# Editing an antibody against a Pedobacter ACT domain-containing protein

Target, whose residues carry no chain label below: MSRYITIISTIIESGSDTGLIALAAAGLQDISEWSIDLEDCDKVIRIVSAKDISNEFCEKLALFGIKASVMQIFDDRYHLM

Starting Fv, with heavy (HC) and light (LC) chains each numbered sequentially: VH: QVQLVQSGAEVKKPGASVKVSCKASGYDFDDLVVHWVRQAPGQGLEWMGETFQLIDFETYNEKFKGKATMTRDTSTSTAYMELSSLRSEDTAVYYCTITIVNDDEGVYWGQGTLVTVSS VL: DIVMTQTPLSLSVTPGQPASISCRSSQSLLADNGNTWLEWYLQKPGQSPKLLIYKVSNRFSGVPDRFSGSGSGTDFTLKISRVEAEDVGVYYCFQATGSSSTFGQGTKLEIK

Here is the predicted structure of the unmutated complex.
């Protein structure tokens, strides 16, 4: 019922990393949409989900060798968590 | 203190488009969540959608997808809401309202813009 | 979408008497983080809506203490302990849970 917007910074070394990010996102049922800003120096990922999936997502990326950290999480009323 | 000033009333014919503006002042525009709300004459309030500039994020009420387009111009601290294919039932007062990120009491309303759609 | 149902839709009150407005949601408004994003607005005649109550029971700054909000889950109430002439207008409950926000139908308060 809730909505979370999770902002994640990443270290991306090649174009193939975006495919791995898509795979990690597809593996989580609670994600309704996501995007990545490849022109940003932090390669920021924005995830919209029904639950706080920040830890699970970063763990999946770590399994693929992608370093990531959570920058911000906004709840339904855009409060920082 | 934040102030929201909306564009003036509009009279349109069915099938036309209208673009309502909402200029915000007194706060960093990036930290404002801009909502649009409509109120038909004698009717209640209807939430249309929201935009959040800081993370380039928007959500539309499903009823208004394909009908309303919410945009913004950071250089002028102005939000816009455009309605297409206007019908008589689109006659309403359109409000912009903002919430300030991470501030429960940062809630402000524009004065409203009357859009009249008539032959 | 979460449907917000207000009762009554119209209310006529003698000055100095209490008033109570109910709002029911079609789904629980309790978020996973424990917040309940339920608000009350008053729209006075000819004016933009104004926030009265946020997060169920918190009065917005400057709102008189005769206004109070309560409730949880799906059932919420706005109470006015002693109605005054300036309280005339339409009261709306509003929820901001999930991807779509919704207003109740409104309750028109008049002075008898």
């Amino acid at each position: 019922m809730s909505r979370y917007i999770t902002i994640i910074s990443t270290i991306i070394e090649s174009g193939s990393d975006t495919g791995l990010i898509a795979l990690a996102a597809a593996g989580l049922q609670d994600i309704s949409e996501w995007s990545i800003d490849l022109e940003d120096c932090d390669k920021v990922i924005r995830i919209v989900s029904a639950k706080d999936i920040s830890n699970e997502f970063c763990e999946k990326l770590a399994l693929f060798g992608i370093k990531a950290s959570v920058m911000q999480i906004f709840d339904d009323r855009y409060h920082l968590m | 203190q934040v102030q929201l000033v909306q564009s003036g009333a509009e009279v349109k014919k069915p099938g036309a488009s209208v673009k309502v503006s909402c200029k915000a002042s007194g706060y960093d525009f990036d930290d404002l969540v801009v909502h649009w709300v409509r109120q038909a004459p004698g009717q209640g309030l209807e939430w249309m959608g929201e935009t959040f500039q800081l993370i380039d994020f928007e959500t539309y009420n499903e009823k208004f997808k394909g009908k309303a387009t919410m945009t913004r111009d950071t250089s002028t601290s102005t939000a816009y809401m455009e309605l297409s294919s206007l019908r008589s039932e689109d006659t309403a007062v359109y409000y912009c309202t903002i919430t300030i990120v991470n501030d429960d009491e940062g809630v402000y309303w524009g004065q409203g813009t009357l859009v009249t759609v008539s032959s | 979408d979460i449907v917000m149902t207000q009762t009554p839709l119209s209310l006529s009150v003698t000055p100095g008497q209490p008033a109570s407005i109910s709002c029911r949601s079609s789904q629980s408004l309790l978020a996973d983080n424990g917040n309940t994003w339920l608000e009350w607005y008053l729209q006075k005649p000819g004016q933009s809506p104004k926030l009265l109550i946020y997060k169920v029971s918190n009065r917005f700054s400057g709102v008189p203490d005769r206004f109070s909000g309560s409730g949880s889950g799906t059932d919420f109430t706005l109470k006015i302990s002693r109605v005054e002439a300036e309280d005339v207008g339409v009261y709306y409950c509003f929820q901001a849970t999930g991807s779509s926000s919704t207003f109740g139908q409104g309750t028109k308060l008049e002075i008898k």

All structures are predicted, and every binding outcome is computed from them rather than measured.

## Around the target's N-terminus

Q: Consider HC D104L + LC T97R + LC G98W. The original residues contact His79, Met1 and Asp76, respectively. Does predicted binding rise, fall or hold?

A: It falls sharply, and no reliable pose emerges. Tryptophan may not fit where glycine's backbone meets Asp76. The starting design remains the current lead.

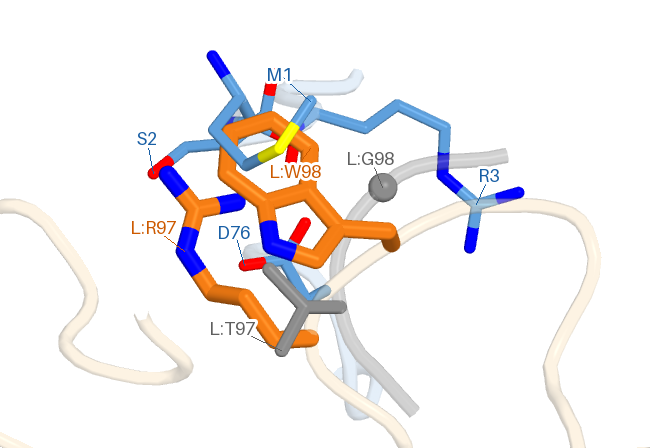
LC G98W + LC T97R overlaid on the earlier pose, with old side chains gray, new ones orange, and target Met1, Arg3 and Asp76 blue. In every panel, a dashed line is a polar contact in that particular model; some don't hold up in repeat predictions, and the text doesn't count them.

Q: HC D56N + LC A31S + LC S99F replaces residues grazing Arg46, Ser2/Asp76 and Arg3, respectively. Is modelled binding more or less avid?

A: More avid, making this the current lead. HC Asn56 forms a backbone hydrogen bond to Arg46, and LC Phe99 covers Arg3, Val48 and Ala50. Burying nonpolar surface plausibly helps, though no edit is isolated.

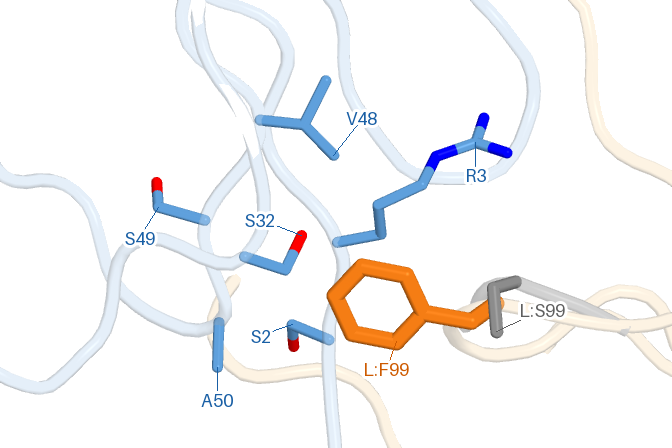
LC S99F beside Arg3, Val48 and Ala50.

## The strand surface and Arg77

Q: HC I55Y + HC N102F + LC T97I: keep or toss? HC Ile55 rests against Ile5, Ile7 and Phe74, HC Asn102 hydrogen-bonds to the Tyr78 and Leu80 backbones, and LC Thr97 touches Met1.

A: Toss; predicted binding worsens greatly, and the pose is uncertain. Phenylalanine cannot replace asparagine's side-chain hydrogen bonding, and tyrosine may crowd the strands.

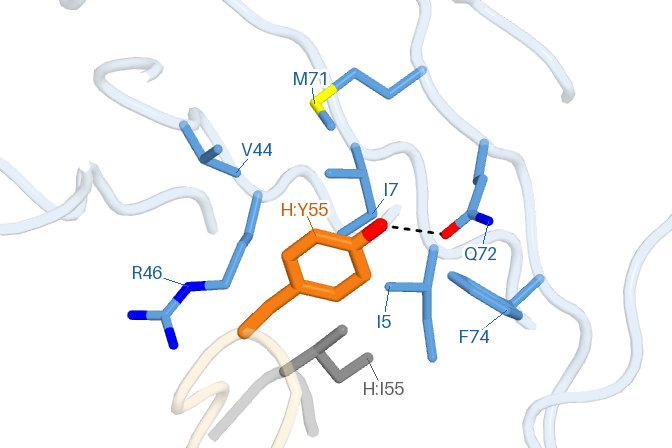
HC I55Y near Ile5, Ile7 and Phe74.

Q: What does HC I55F + LC W37F + LC F94L do to binding? Besides that same isoleucine, it replaces LC Trp37, hydrogen-bonded to Asp76, and LC Phe94, which brushes Arg77.

A: It greatly weakens predicted binding, leaving no dependable pose. An aromatic ring at HC 55 may again be too bulky, though the accompanying edits could be responsible.

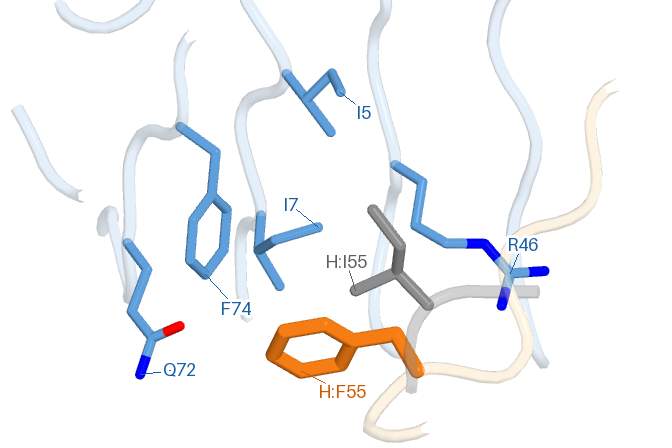
HC I55F among Ile5, Ile7 and Phe74.

Q: Is the binder improved by HC E50W + LC W37R + LC T97Y? HC Glu50 engages Arg3 and Tyr78, LC Trp37 lies against Asp76, Arg77 and His79, and LC Thr97 meets Met1.

A: It appears not; computed binding is far worse and the placement unresolved. Removing the Arg3 salt bridge and adding positive charge beside Arg77 are both plausible costs.

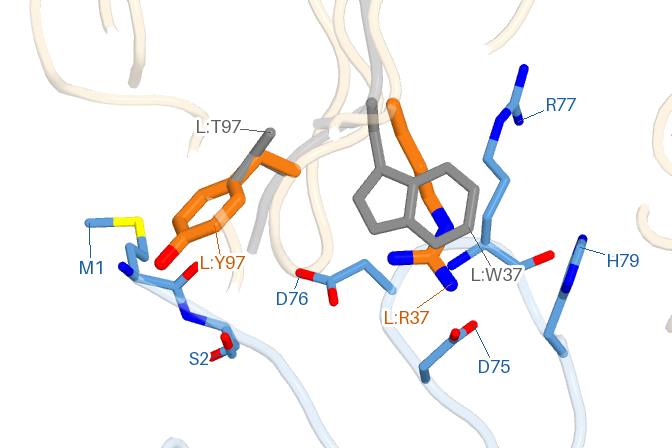
LC W37R + LC T97Y overlaid on the earlier pose near Met1, Asp76 and Arg77.

## Along the light-chain loops

Q: Before LC N33H + LC G98N goes on an order sheet, does it hurt binding? The outgoing residues hydrogen-bond to Asp75 and Asp76, respectively.

A: No, it is predicted to be essentially neutral, and the current lead stays. LC His33 bonds to Asp76, and LC Asn98 adds hydrogen bonds to Ser2 and Arg3. HC Asn102 loses its Tyr78 bond, perhaps offsetting these gains.

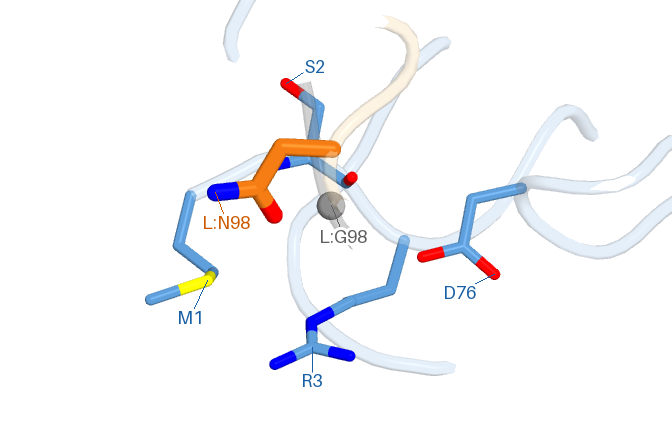
LC G98N with Ser2, Arg3 and Asp76.

Q: Consider HC E58Y + LC L30V + LC F99I. HC Glu58 lacks a stable contact, LC Leu30 grazes Met1, and LC Phe99 covers Arg3, Val48 and Ala50. Is binding raised, lowered or preserved?

A: Greatly lowered, the prediction says, with no trustworthy pose. Branched isoleucine may substitute poorly for a flat ring.

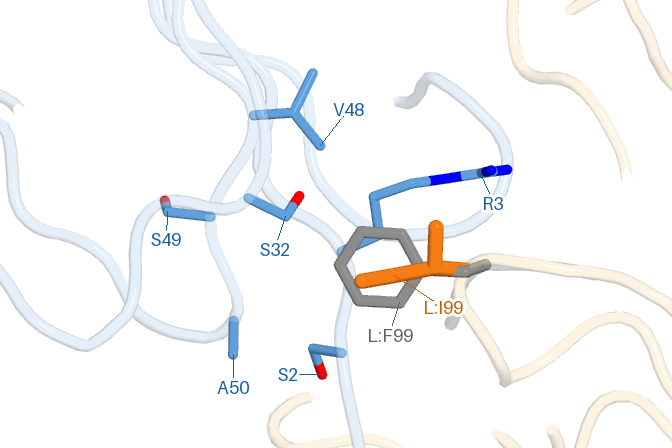
LC F99I near Arg3, Val48 and Ala50.

Q: After LC S31T + LC N33T + LC F99W, is binding more or less avid? The serine skims Met1, Ser2 and Asp76, the asparagine bonds to Asp75, and the phenylalanine covers the Val48 patch.

A: Less avid, as modelled. LC Trp99 spreads farther, reaching Met1 and Ser32, but hydrogen bonds to Asp75, Asp76 and Tyr78 are lost. Broader packing apparently does not compensate.

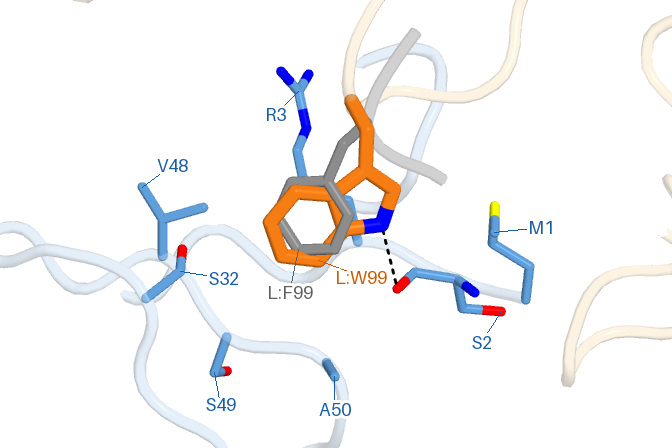
LC F99W with Met1, Arg3, Ser32 and Val48.

Q: HC E50I + LC D32F + LC F99Y: keep or toss? The existing residues engage Arg3/Tyr78, Ser2 and the Val48 patch, respectively.

A: Toss; expected binding is much worse, and the complex is unresolved. Isoleucine cannot reproduce glutamate's salt bridge or hydrogen bond, so the tyrosine need not be to blame.

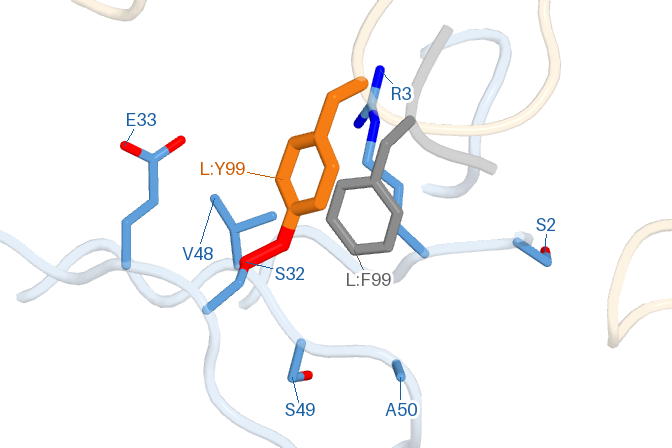
LC F99Y beside Arg3, Glu33 and Val48.

## Around Phe74, Tyr78 and Arg3

Q: What does HC D30T + HC F52L do to binding? HC Asp30 has no lasting contact, while HC Phe52 lies against Phe74 and Tyr78.

A: It strengthens predicted binding and becomes the current lead. HC Leu52 retains Tyr78, HC Thr30 stays unengaged, and HC Asn102 gains a hydrogen bond to His79. The smaller leucine may let neighbouring loops settle.

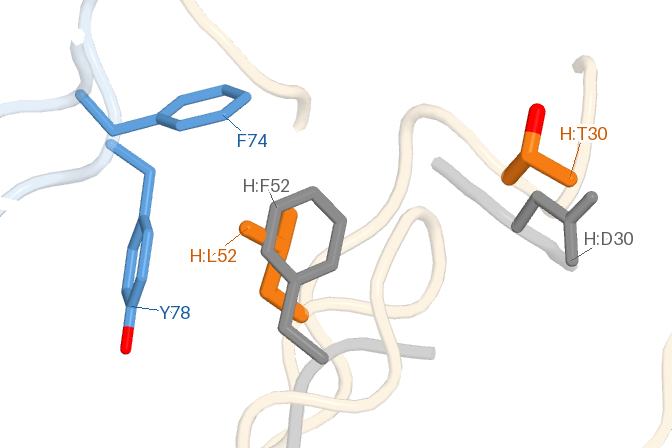
HC F52L + HC D30T, with Phe74 and Tyr78.

Q: Is the binder improved by HC L52F + LC A96S + LC F99T? HC Leu52 touches Tyr78, LC Ala96 touches Arg77, and LC Phe99 now reaches residues including Arg3, Ile5, Val48 and Tyr78.

A: It appears not; predicted binding drops steeply. HC Phe52 regains Phe74, but LC Thr99 only brushes Arg3, LC Ser96 loosens from Arg77, and HC Asn102 loses its hydrogen bonds to the target. Lost aromatic packing at LC 99 probably contributes.

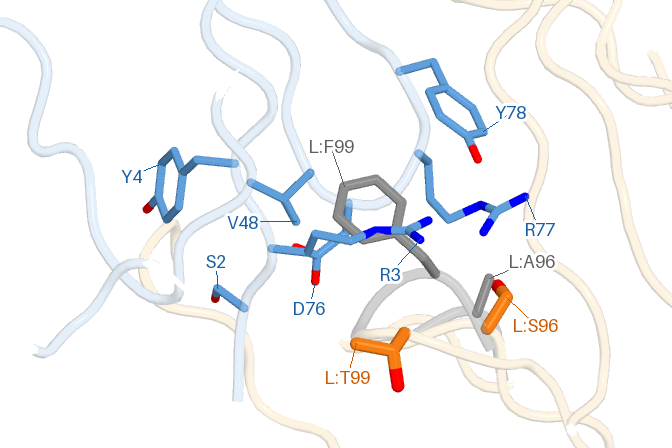
LC F99T + LC A96S near Arg3, Val48 and Arg77.

Q: Before HC D103A + LC L30E + LC G98D is ordered, does it hurt binding? The first two positions graze His79 and Arg3, respectively, and the glycine's backbone bonds to Asp76.

A: Yes, computed binding suffers badly. LC Asp98 gains a salt bridge with Arg3, but hydrogen bonds from HC Asn102 to His79 and LC Trp37 to Asp76 disappear. The new pairing may not repay the cost of stripping water from a charge.

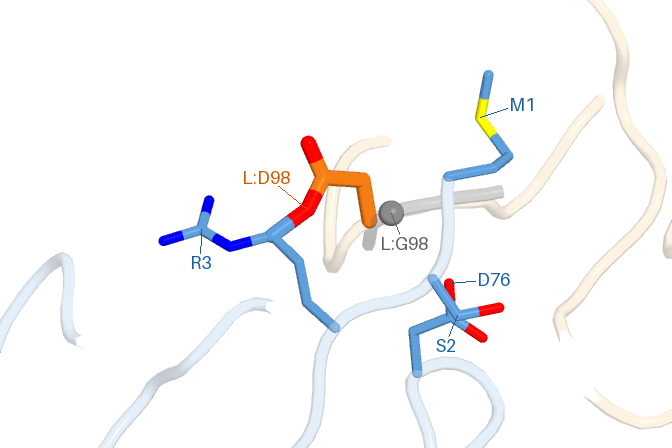
LC G98D with Arg3 and Asp76.

## The Phe74 to His79 stretch

Q: Consider HC L54V + LC E39F. The leucine skims Gln72 and Phe74, and the glutamate forms a salt bridge with Arg77. Does binding rise, fall or hold?

A: It is predicted to fall sharply, without a convincing pose. Depriving Arg77 of its opposite charge seems the likelier cause.

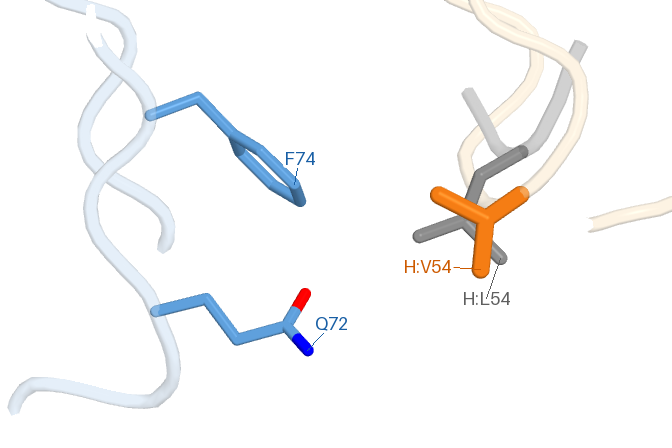
HC L54V beside Gln72 and Phe74.

Q: After HC E105D + LC F99D, is binding more or less avid? HC Glu105 has no consistent target partner, while LC Phe99 sits among Arg3, Val48, Asp75 and Asp76.

A: Far less avid, by prediction, and the pose is doubtful. Aspartate probably sacrifices packing while repelling the target's nearby acids.

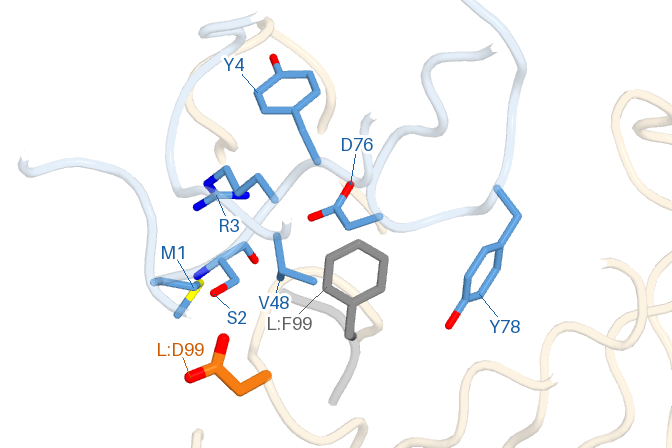
LC F99D overlaid on the earlier pose near Arg3, Val48 and Asp76.

Q: HC D31L + HC G106A + LC W37Y: keep or toss? Neither HC residue steadily touches the target, while LC Trp37 bonds to Asp76 and rests against Arg77 and His79.

A: Keep; predicted binding improves, making this the current lead. LC Tyr37 lies against Asp76 and Arg77, HC Ala106 brushes Arg77, and HC Thr99 now presses against it. A smaller ring may allow a closer fit around the arginine, though credit cannot be assigned to one edit.

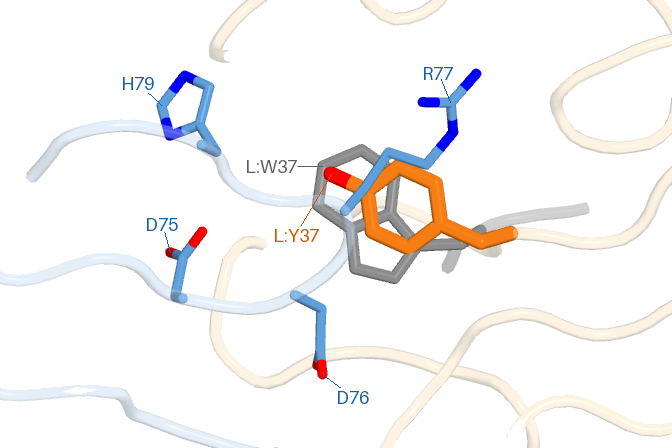
LC W37Y with Asp76, Arg77 and His79.

## The whole interface

The best design carries HC D30T + D31L + F52L + D56N + G106A and LC A31S + W37Y + S99F. Its interface is confidently modelled, and it is predicted to bind far better than the start.

Final sequence: VH: QVQLVQSGAEVKKPGASVKVSCKASGYDFTLLVVHWVRQAPGQGLEWMGETLQLINFETYNEKFKGKATMTRDTSTSTAYMELSSLRSEDTAVYYCTITIVNDDEAVYWGQGTLVTVSS VL: DIVMTQTPLSLSVTPGQPASISCRSSQSLLSDNGNTYLEWYLQKPGQSPKLLIYKVSNRFSGVPDRFSGSGSGTDFTLKISRVEAEDVGVYYCFQATGFSSTFGQGTKLEIK

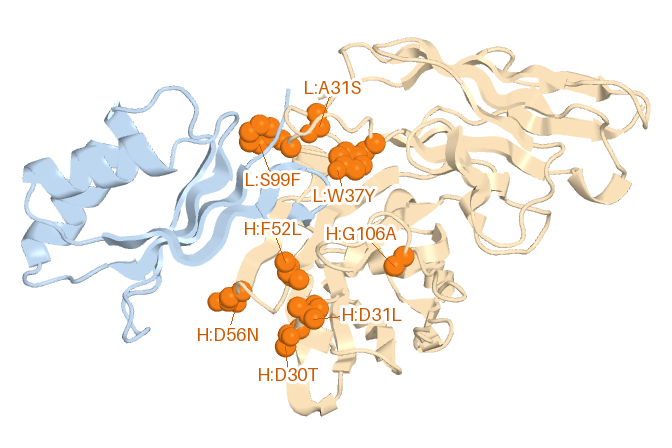
The final complex, with the target pale blue, the binder pale orange and edited side chains as orange spheres.

The predictions favor acids facing the target's arginines: HC Glu50 for Arg3 and LC Glu39 for Arg77. They also favor nonpolar cover on the strands, with HC Val33, HC Leu52 and HC Phe57 around Tyr78, and HC Ile55 against Ile7 and Phe74. Phenylalanine suits LC 99 beside Arg3 and Val48, and tyrosine suits LC 37 beside Arg77. HC Asn102, LC Asn33 and the backbone of LC Gly98 supply hydrogen bonds along the Asp75 to Leu80 stretch.

They disfavor removing either salt bridge, placing aromatics at HC 55, replacing LC Phe99, or putting tryptophan or aspartate at LC 98. Each preference is inferred from combined edits, and extra contacts alone do not ensure better predicted binding.